# An antibody Fv against a CesT family chaperone

The target is a Tir chaperone protein (CesT) family member from Comamonadaceae, possibly a single domain of it. The binder is an antibody Fv.

Target sequence: MRQLEQVLAEFGRDIGLQGLEPGASGDVQLRLASGALLGASMQGEEVVLHYAEPVQFDTARLVFKGMQRVAQSETAADPVQIGWRQTAQGEWLVAGTRLPLERLNAREVHRLGGHLQTWLAQLR

Starting binder: VH: EVQLVQSGPELKKPGASVKVSCKASGYQLTDYHMNWVRQAPGQGLEWMGHIQTGSGGPTYADDFKGRFVFSLDTSVSTAYLQISSLKAEDTAVYYCERYDDLDNWGQGTLVTVSS VL: DIQVTQSPSSLSASVGDRVTITCITSTDVYKLLNWYQQKPGKVPKLLISGADLLQPGVPSRFSGSGSGTDFTLTISSLQPEDVATYYCLQGLFGMYTFGQGTKVEIK

Predicted starting complex, target first:
């Protein structure tokens, strides 16, 4: 948990942001300039890194399109899972990926964060 | 139909303030972030920052921290750009632009700062 | 703070010529780069998103390519209505930077 916070804080400083937030279910997140959220949590010995963008409509279609793409990219080096969340701030389209804790550093957060952002941008 | 309609041109003296409005229609203002973009006469586009329509508030590009303030009035579906202590180099067209599709632009507001 | 260098700053070409415009970013932006067209007196118009995704209604003579730090907009056969200034925009992590623009004219 503190390692996740330290790495996300370093990543935030590298891109000119600060102010980590607690996320849902005990994860740590950084609010990006766009309003998107980049967060991390532990699942056993793996880190789940996620990128969430706000959406207002057509959420079901976007999720379905994302699930089709996941099925087509099943052998990719950094597999992406897609989901949807409802919070007090509205609806979110969420992309996530997993990595072993020993791979976690600010450069990997940057690379995987960019991967997740690109992945969602291509659905739109 | 999504529309962003901006307030009319402004002629101001150095040291004054200006508030540019951007009224949104065809969607709920709170559903999308609002970008602000500047274009000085004969120059290129500059991203000034944006305002998150939820609880996140404004984010400013480095060159626009200080005298530039973004705000919202959701009751009238309007975003605002306020510039204080106007300088001659603030002379430009100011655009509002809706975040998510990056293709819904206001018509632009010319602000001229001249003694 | 990501820098975007766009080249050339202007060009002049004949109708039917192939035109290329380049953007180079100071850091890897993956495929998070858009291309815009701005005709004189008009607001900018999105041509290409995600480096290579042509927007609906944009003529197929426009195409984009690249990833990482090097990106190209191509007009395969320049037409009179393509006289405009073209801008790239990087959007990594919501911190946008425009290129300086490329003014395209007909000889």
């Amino acid at each position: 948990m503190r390692q996740l916070e330290q790495v996300l804080a370093e990543f935030g400083r590298d891109i000119g942001l600060q102010g980590l937030e607690p996320g849902a279910s005990g994860d740590v997140q950084l609010r990006l300039a766009s309003g998107a959220l980049l967060g991390a949590s532990m699942q056993g010995e793996e880190v789940v890194l996620h990128y969430a963008e706000p959406v207002q409509f057509d959420t079901a279609r976007l999720v379905f399109k994302g699930m089709q793409r996941v099925a087509q990219s099943e052998t990719a080096a950094d597999p992406v899972q897609i989901g949807w969340r409802q919070t007090a701030q509205g609806e979110w389209l969420v992309a996530g990926t997993r990595l072993p804790l020993e791979r976690l550093n600010a450069r990997e957060v940057h690379r995987l964060g960019g991967h997740l952002q690109t992945w969602l941008a291509q659905l739109r | 139909e999504v529309q962003l309609v901006q307030s009319g041109p402004e002629l101001k003296k150095p040291g004054a303030s200006v508030k540019v409005s951007c009224k949104a229609s065809g969607y709920q203002l709170t559903d999308y972030h609002m970008n602000w973009v500047r274009q000085a006469p004969g120059q290129g586009l500059e991203w000034m920052g944006h305002i998150q329509t939820g609880s996140g508030g404004p984010t400013y590009a480095d060159d626009f921290k200080g005298r530039f303030v973004f705000s919202l009035d959701t009751s009238v579906s309007t975003a605002y750009l306020q510039i204080s202590s106007l300088k001659a180099e603030d002379t430009a067209v100011y655009y509002c632009e809706r975040y998510d599709d990056l293709d819904n632009w206001g018509q632009g507001t010319l602000v001229t700062v001249s003694s | 703070d990501i820098q975007v260098t766009q080249s050339p700053s202007s060009l002049s070409a004949s109708v039917g010529d192939r035109v290329t415009i380049t953007c180079i970013t100071s850091t890897d932006v993956y495929k998070l780069l858009n291309w815009y067209q701005q005709k004189p007196g008009k607001v900018p118009k999105l041509l290409i998103s995600g480096a290579d995704l042509l927007q609906p209604g944009v003529p197929s003579r426009f195409s984009g390519s690249g990833s990482g730090t090097d990106f190209t907009l191509t007009i395969s056969s320049l037409q009179p209505e393509d006289v405009a200034t073209y801008y790239c925009l990087q959007g990594l992590f919501g911190m946008y930077t425009f290129g300086q623009g490329t003014k395209v004219e007909i000889k």

The site includes a helical face (Phe11, Ile15 and residues from His110 to Gln122), a strand-and-loop segment from Arg31 to Gly35, and loops bearing Gln56, Phe57, Gln89 and Arg124.

Target residues carry no prefix, while H: and L: mark the binder's heavy and light chains, each numbered sequentially. All structures and binding changes here are computed, not measured in the lab. Each candidate is compared with the parent, the best design up to that point.

## CDR-H1, CDR-H2 and CDR-L1

The mutation H:H33W is predicted to weaken binding. H:His33 hydrogen-bonds to the Ser34 backbone and rests against Ser34 and Gly35. Tryptophan gives up that bond and lies against Arg31, Leu32 and Ala33 instead. The binder shifts, losing other contacts with Gln56, Ser34 and Ala33, which suggests that the larger ring does not fit in place.

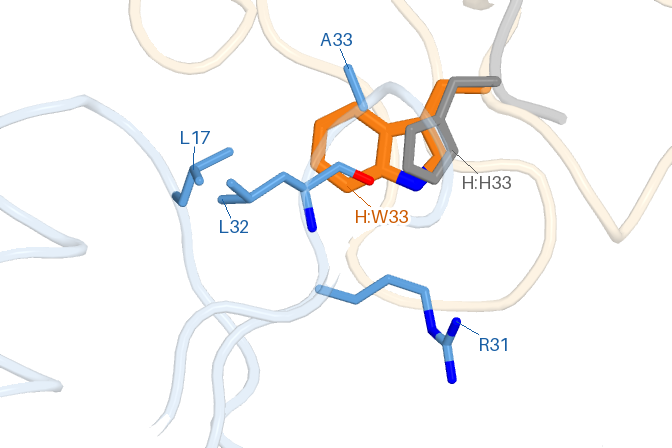
H:H33W near Arg31, Leu32 and Ala33, with the old binder laid onto the new pose; the old side chain is gray, the new one orange and the target blue. Each close-up shows one of several predicted models, with close polar atoms joined by dashes; the text counts only contacts that most of the models share.

The pair H:T59D and L:L32F is strongly disfavored by the calculation. In the parent, H:Thr59 touches Ala33, and L:Leu32 sits against Gln117 and Thr118. The candidate has no reliable binding pose. The new charge, the bulkier ring or both could be responsible.

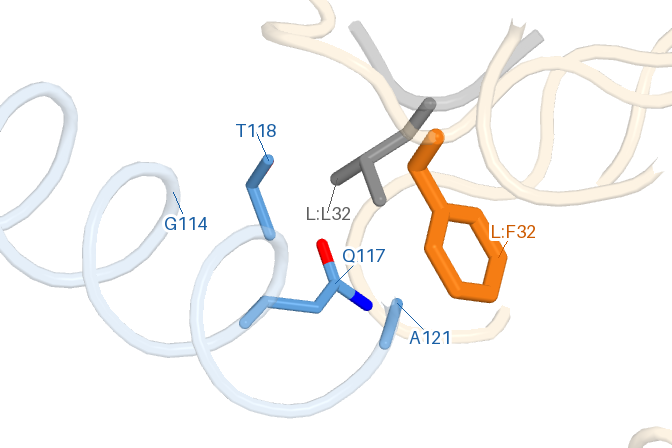
L:L32F with Gly114, Gln117, Thr118 and Ala121.

With L:L32E alone, the Fv is predicted to bind much more weakly. Again no dependable complex emerges. Covering Gln117 and Thr118 with a carboxylate probably costs hydration that the helix cannot repay.

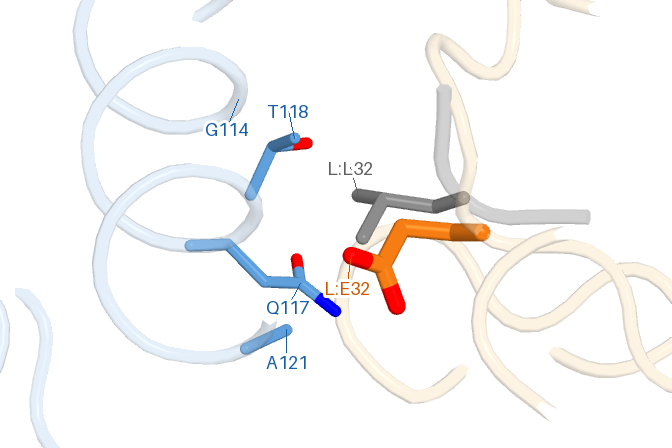
L:L32E beside Gly114, Gln117, Thr118 and Ala121.

H:Y32L is predicted to be beneficial. The tyrosine leans on Gln56 and Phe57, whereas leucine makes no lasting target contact. H:Asp31 also stops packing against Gln56, and H:His33 loses its bond to Ser34. These losses do not explain the gain, but they show that those contacts are dispensable in the model. This candidate becomes the parent.

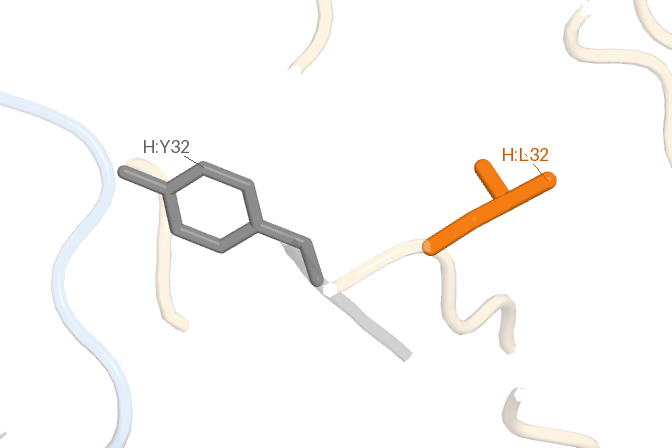
H:Y32L, with the old binder laid onto the new pose and no target residue near enough to draw.

## The helical face and the Ala33 loop

Together, L:L53N and L:F93Y are predicted to be very harmful. L:Leu53 lies against Gln122. L:Phe93 nestles among Phe11, Ile15, Leu32, His110, Gly113 and Gly114, while its backbone hydrogen-bonds to Gln117. The candidate cannot be placed with confidence. Both mutations add polar groups where nonpolar side chains packed, but their effects cannot be separated.

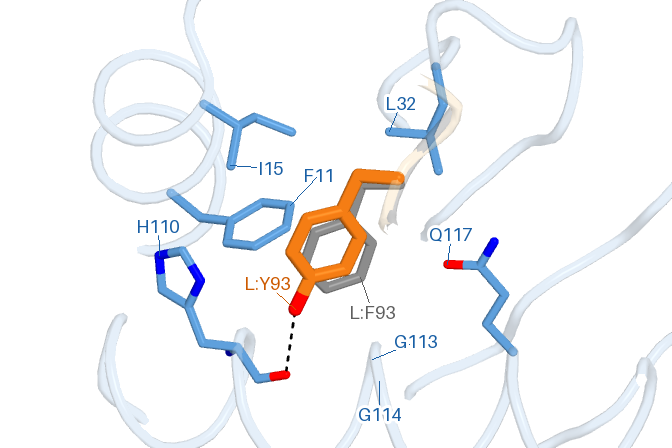
L:F93Y among Phe11, Ile15, Leu32, His110, Gly113, Gly114 and Gln117.

The calculation strongly disfavors L:L53S. This single change leaves the pose uncertain, so the leucine against Gln122 may matter more than its modest contact suggests. Glutamine is polar at its tip, but its methylene groups offer a surface that leucine can probably cover better than serine or asparagine.

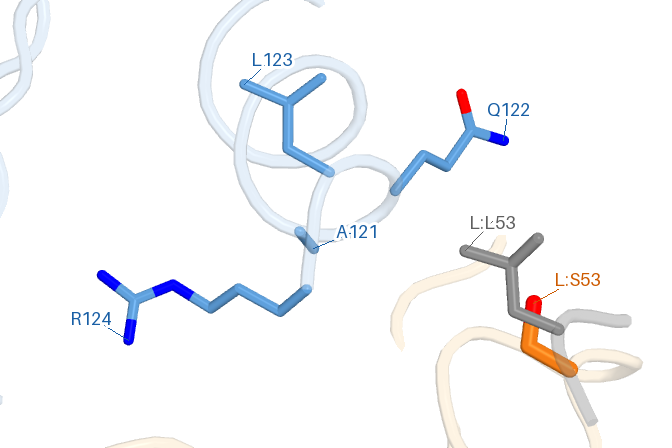
L:L53S near Ala121, Gln122, Leu123 and Arg124.

A candidate carrying H:H50W and L:L32A is predicted to bind far more weakly. In the parent, H:His50 hydrogen-bonds to the Ala33 backbone and contacts Ala33 and Ser34. One mutation enlarges that ring, the other shortens the side chain covering Gln117 and Thr118, and no convincing pose results.

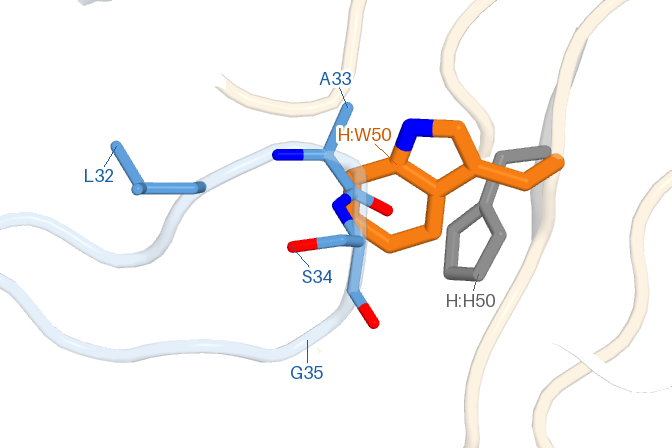
H:H50W near target residues Leu32 to Gly35, with the candidate laid onto the parent's pose.

On its own, H:H50W is predicted to be deleterious, though less so than the pair. Tryptophan keeps the Ala33 bond and the packing, and even reaches Gly35, so the contacts do not account for the decline. The comparison suggests that L:L32A contributed to the pair's larger loss.

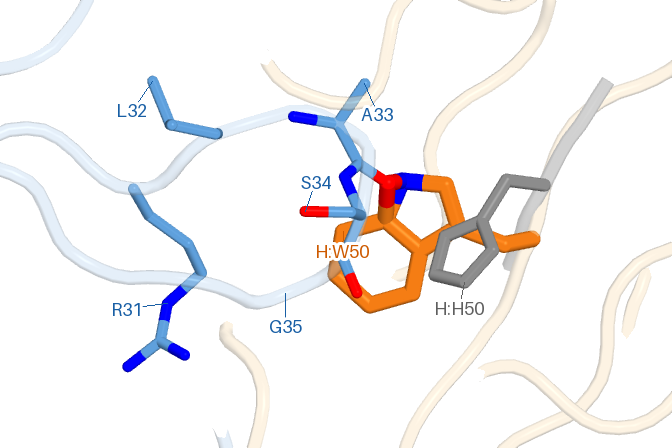
H:H50W alongside the target segment from Arg31 to Gly35.

## The rim of the interface

Combining L:Q55L with L:Y96F is disfavored by the calculation. L:Gln55 only grazes Arg124, and leucine has no persistent contact; L:Tyr96 and its replacement both just brush Ser34. Elsewhere, H:Asp31 gains a salt bridge with Arg31, and H:Gln52 a hydrogen bond to the target's Leu32 backbone. However, H:Thr59 leaves Ala33, and L:Tyr30 loses its bond to the His110 backbone and its contact with Arg111. The new polar contacts apparently do not make up for these losses.

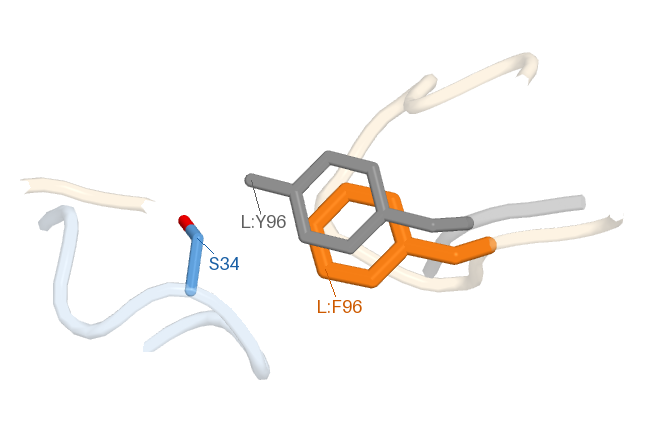
L:Y96F next to Ser34.

H:Q52M is predicted to be harmful. Glutamine makes only glancing contact with Arg31, Ser34 and Gly35, while methionine packs against Arg31 and Gly35. Closer packing brings no benefit here, perhaps because an amide suits this polar edge better.

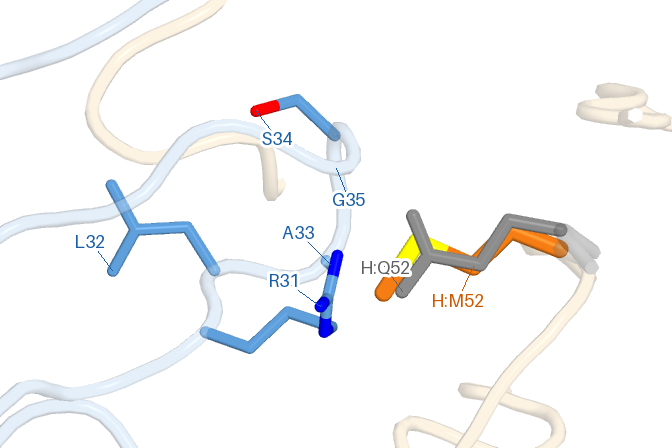
H:Q52M beside the target segment from Arg31 to Gly35.

With L:G50A and L:M95I, the Fv is predicted to bind more tightly. L:Gly50 scarcely reaches Gln122, whereas the new alanine methyl rests on Ala121. L:Ile95 keeps methionine's contact with Ala33, using a less flexible side chain. Either change could supply the gain, and both join H:Y32L in the new parent.

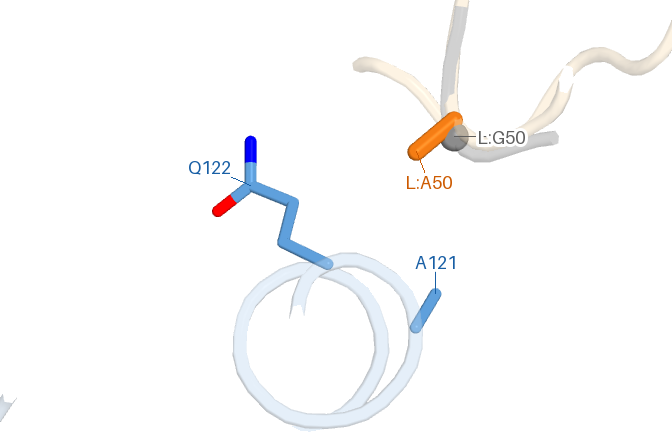
L:G50A with Ala121 and Gln122.

H:R98A is predicted to be neutral. The arginine only skims Gln56, and alanine makes no consistent contact, so this long, charged side chain seems to add little. The parent is kept.

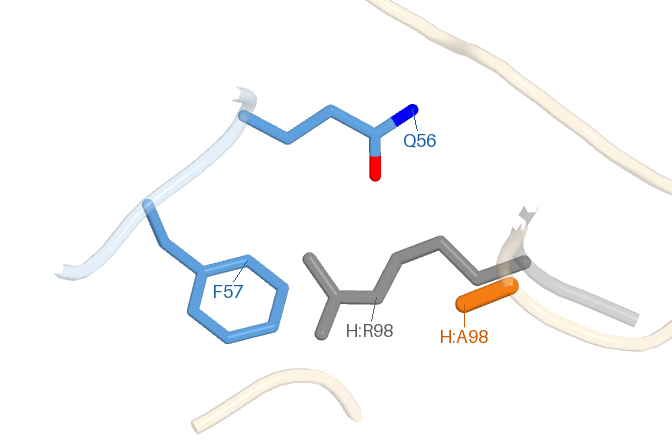
H:R98A near Gln56 and Phe57.

## Around Gln117 and Ala33

For L:L32Y, predicted binding is much weaker. The leucine's fit against Gln117 and Thr118 gives way to an unresolved pose. As may also be true of phenylalanine, the ring is probably too large or too flat for this stretch of helix.

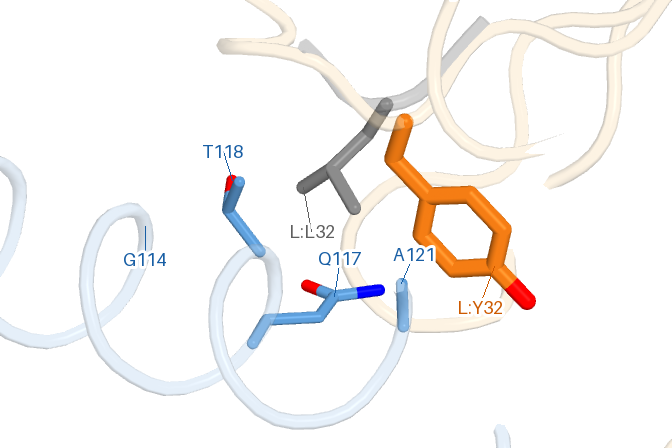
L:L32Y near Gly114, Gln117, Thr118 and Ala121, with the candidate laid onto the parent's pose.

The mutations H:H50Y and L:F93L are jointly predicted to be deleterious. H:Tyr50 still touches Ala33 but loses the hydrogen bond and the Ser34 contact. L:Leu93 retains the backbone bond to Gln117 and much of the pocket, yet misses Ile15 and Gly114. L:Leu92 gains contact with His110, while L:Tyr30 loses its packing and side-chain bond there, and H:Asp100 loses its backbone bond to Arg124. Poorer pocket filling is a plausible cause, but so is the change at Ala33.

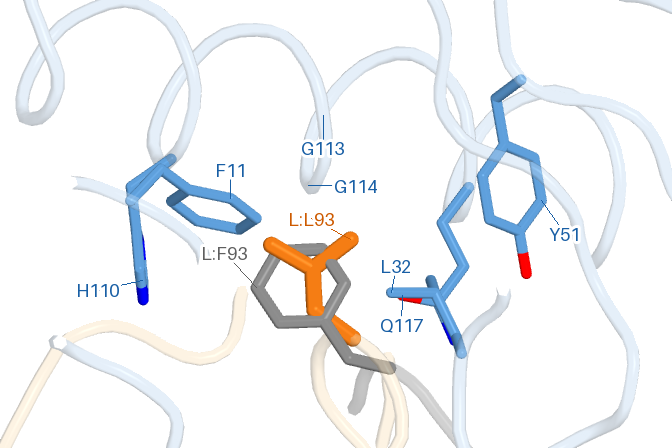
L:F93L among Phe11, Leu32, Tyr51, His110, Gly113, Gly114 and Gln117.

Pairing H:D31N with L:L32Q is predicted to weaken binding. H:Asn31 preserves the parent's backbone hydrogen bond to Gln56. L:Gln32 hydrogen-bonds to Gln117 and Thr118 but no longer packs against Thr118, and L:Ala50 comes away from Ala121. The new bonds may be a poor trade for nonpolar packing, although removing the aspartate's charge could also matter.

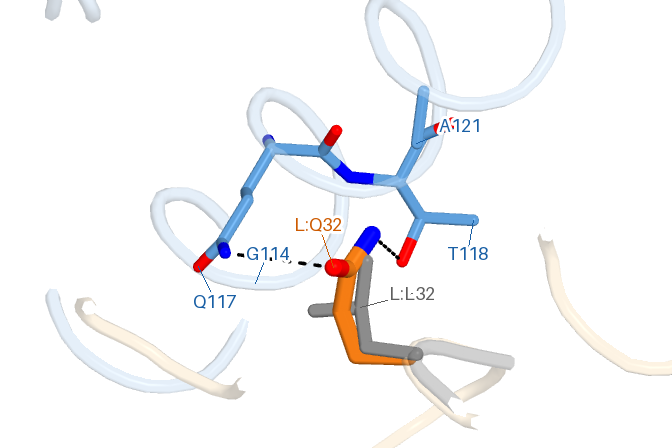
L:L32Q facing Gly114, Gln117, Thr118 and Ala121.

The combination of L:G91P and L:I95F is strongly disfavored by the calculation. Proline keeps the backbone bond to Gln117, and phenylalanine still touches Ala33, while L:Ala50 loses Ala121. That alone hardly explains so large a drop. Proline may strain the loop, or the ring may crowd it.

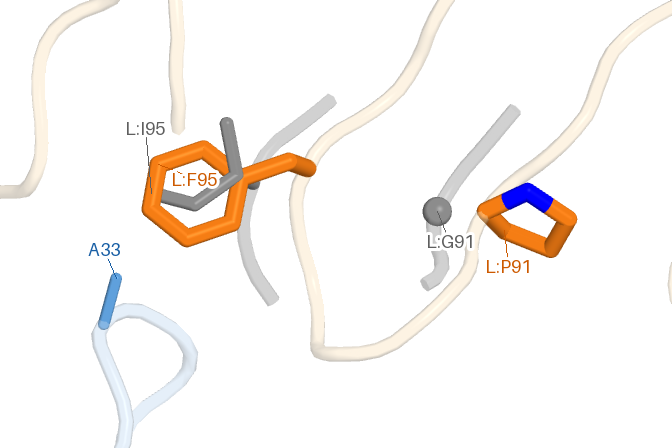
L:I95F and L:G91P, shown with Ala33.

## The complex as a whole

The best design carries H:Y32L, L:G50A and L:M95I. It is predicted to bind much more tightly than the starting Fv, and its interface is modelled with confidence.

Final binder: VH: EVQLVQSGPELKKPGASVKVSCKASGYQLTDLHMNWVRQAPGQGLEWMGHIQTGSGGPTYADDFKGRFVFSLDTSVSTAYLQISSLKAEDTAVYYCERYDDLDNWGQGTLVTVSS VL: DIQVTQSPSSLSASVGDRVTITCITSTDVYKLLNWYQQKPGKVPKLLISAADLLQPGVPSRFSGSGSGTDFTLTISSLQPEDVATYYCLQGLFGIYTFGQGTKVEIK

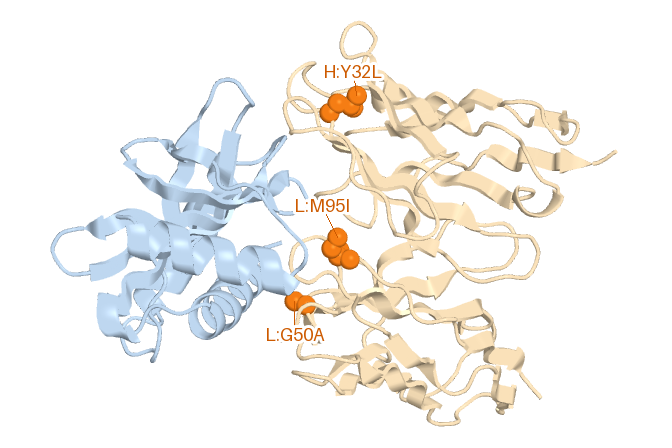
The final complex, with the target pale blue, the binder pale orange and the side chains that differ from the start as orange spheres.

On the helical face, the predictions favor closely fitted, largely nonpolar side chains. L:Phe93 fills the pocket beside Phe11 and Ile15, L:Leu32 covers Gln117 and Thr118, and L:Leu53 meets Gln122. L:Tyr30 adds aromatic packing and hydrogen bonds at His110, and the backbones of L:Gly91 and L:Phe93 bond to Gln117. Alanine at L:50, against Ala121, is favored together with isoleucine at L:95.

At the Ala33 loop, the predictions favor the compact hydrogen-bonding ring of H:His50, supported by H:Thr59, H:Tyr99 and L:Ile95. At the rim, leucine is preferred to tyrosine at H:32, and arginine at H:98 is dispensable.

The calculation argues against tryptophan at H:33 or H:50, methionine at H:52, small polar residues at L:53, and proline at L:91 combined with phenylalanine at L:95. Above all, it favors keeping L:Leu32: every candidate that replaces it, whether with a larger, smaller, polar or charged residue, is predicted to bind more weakly.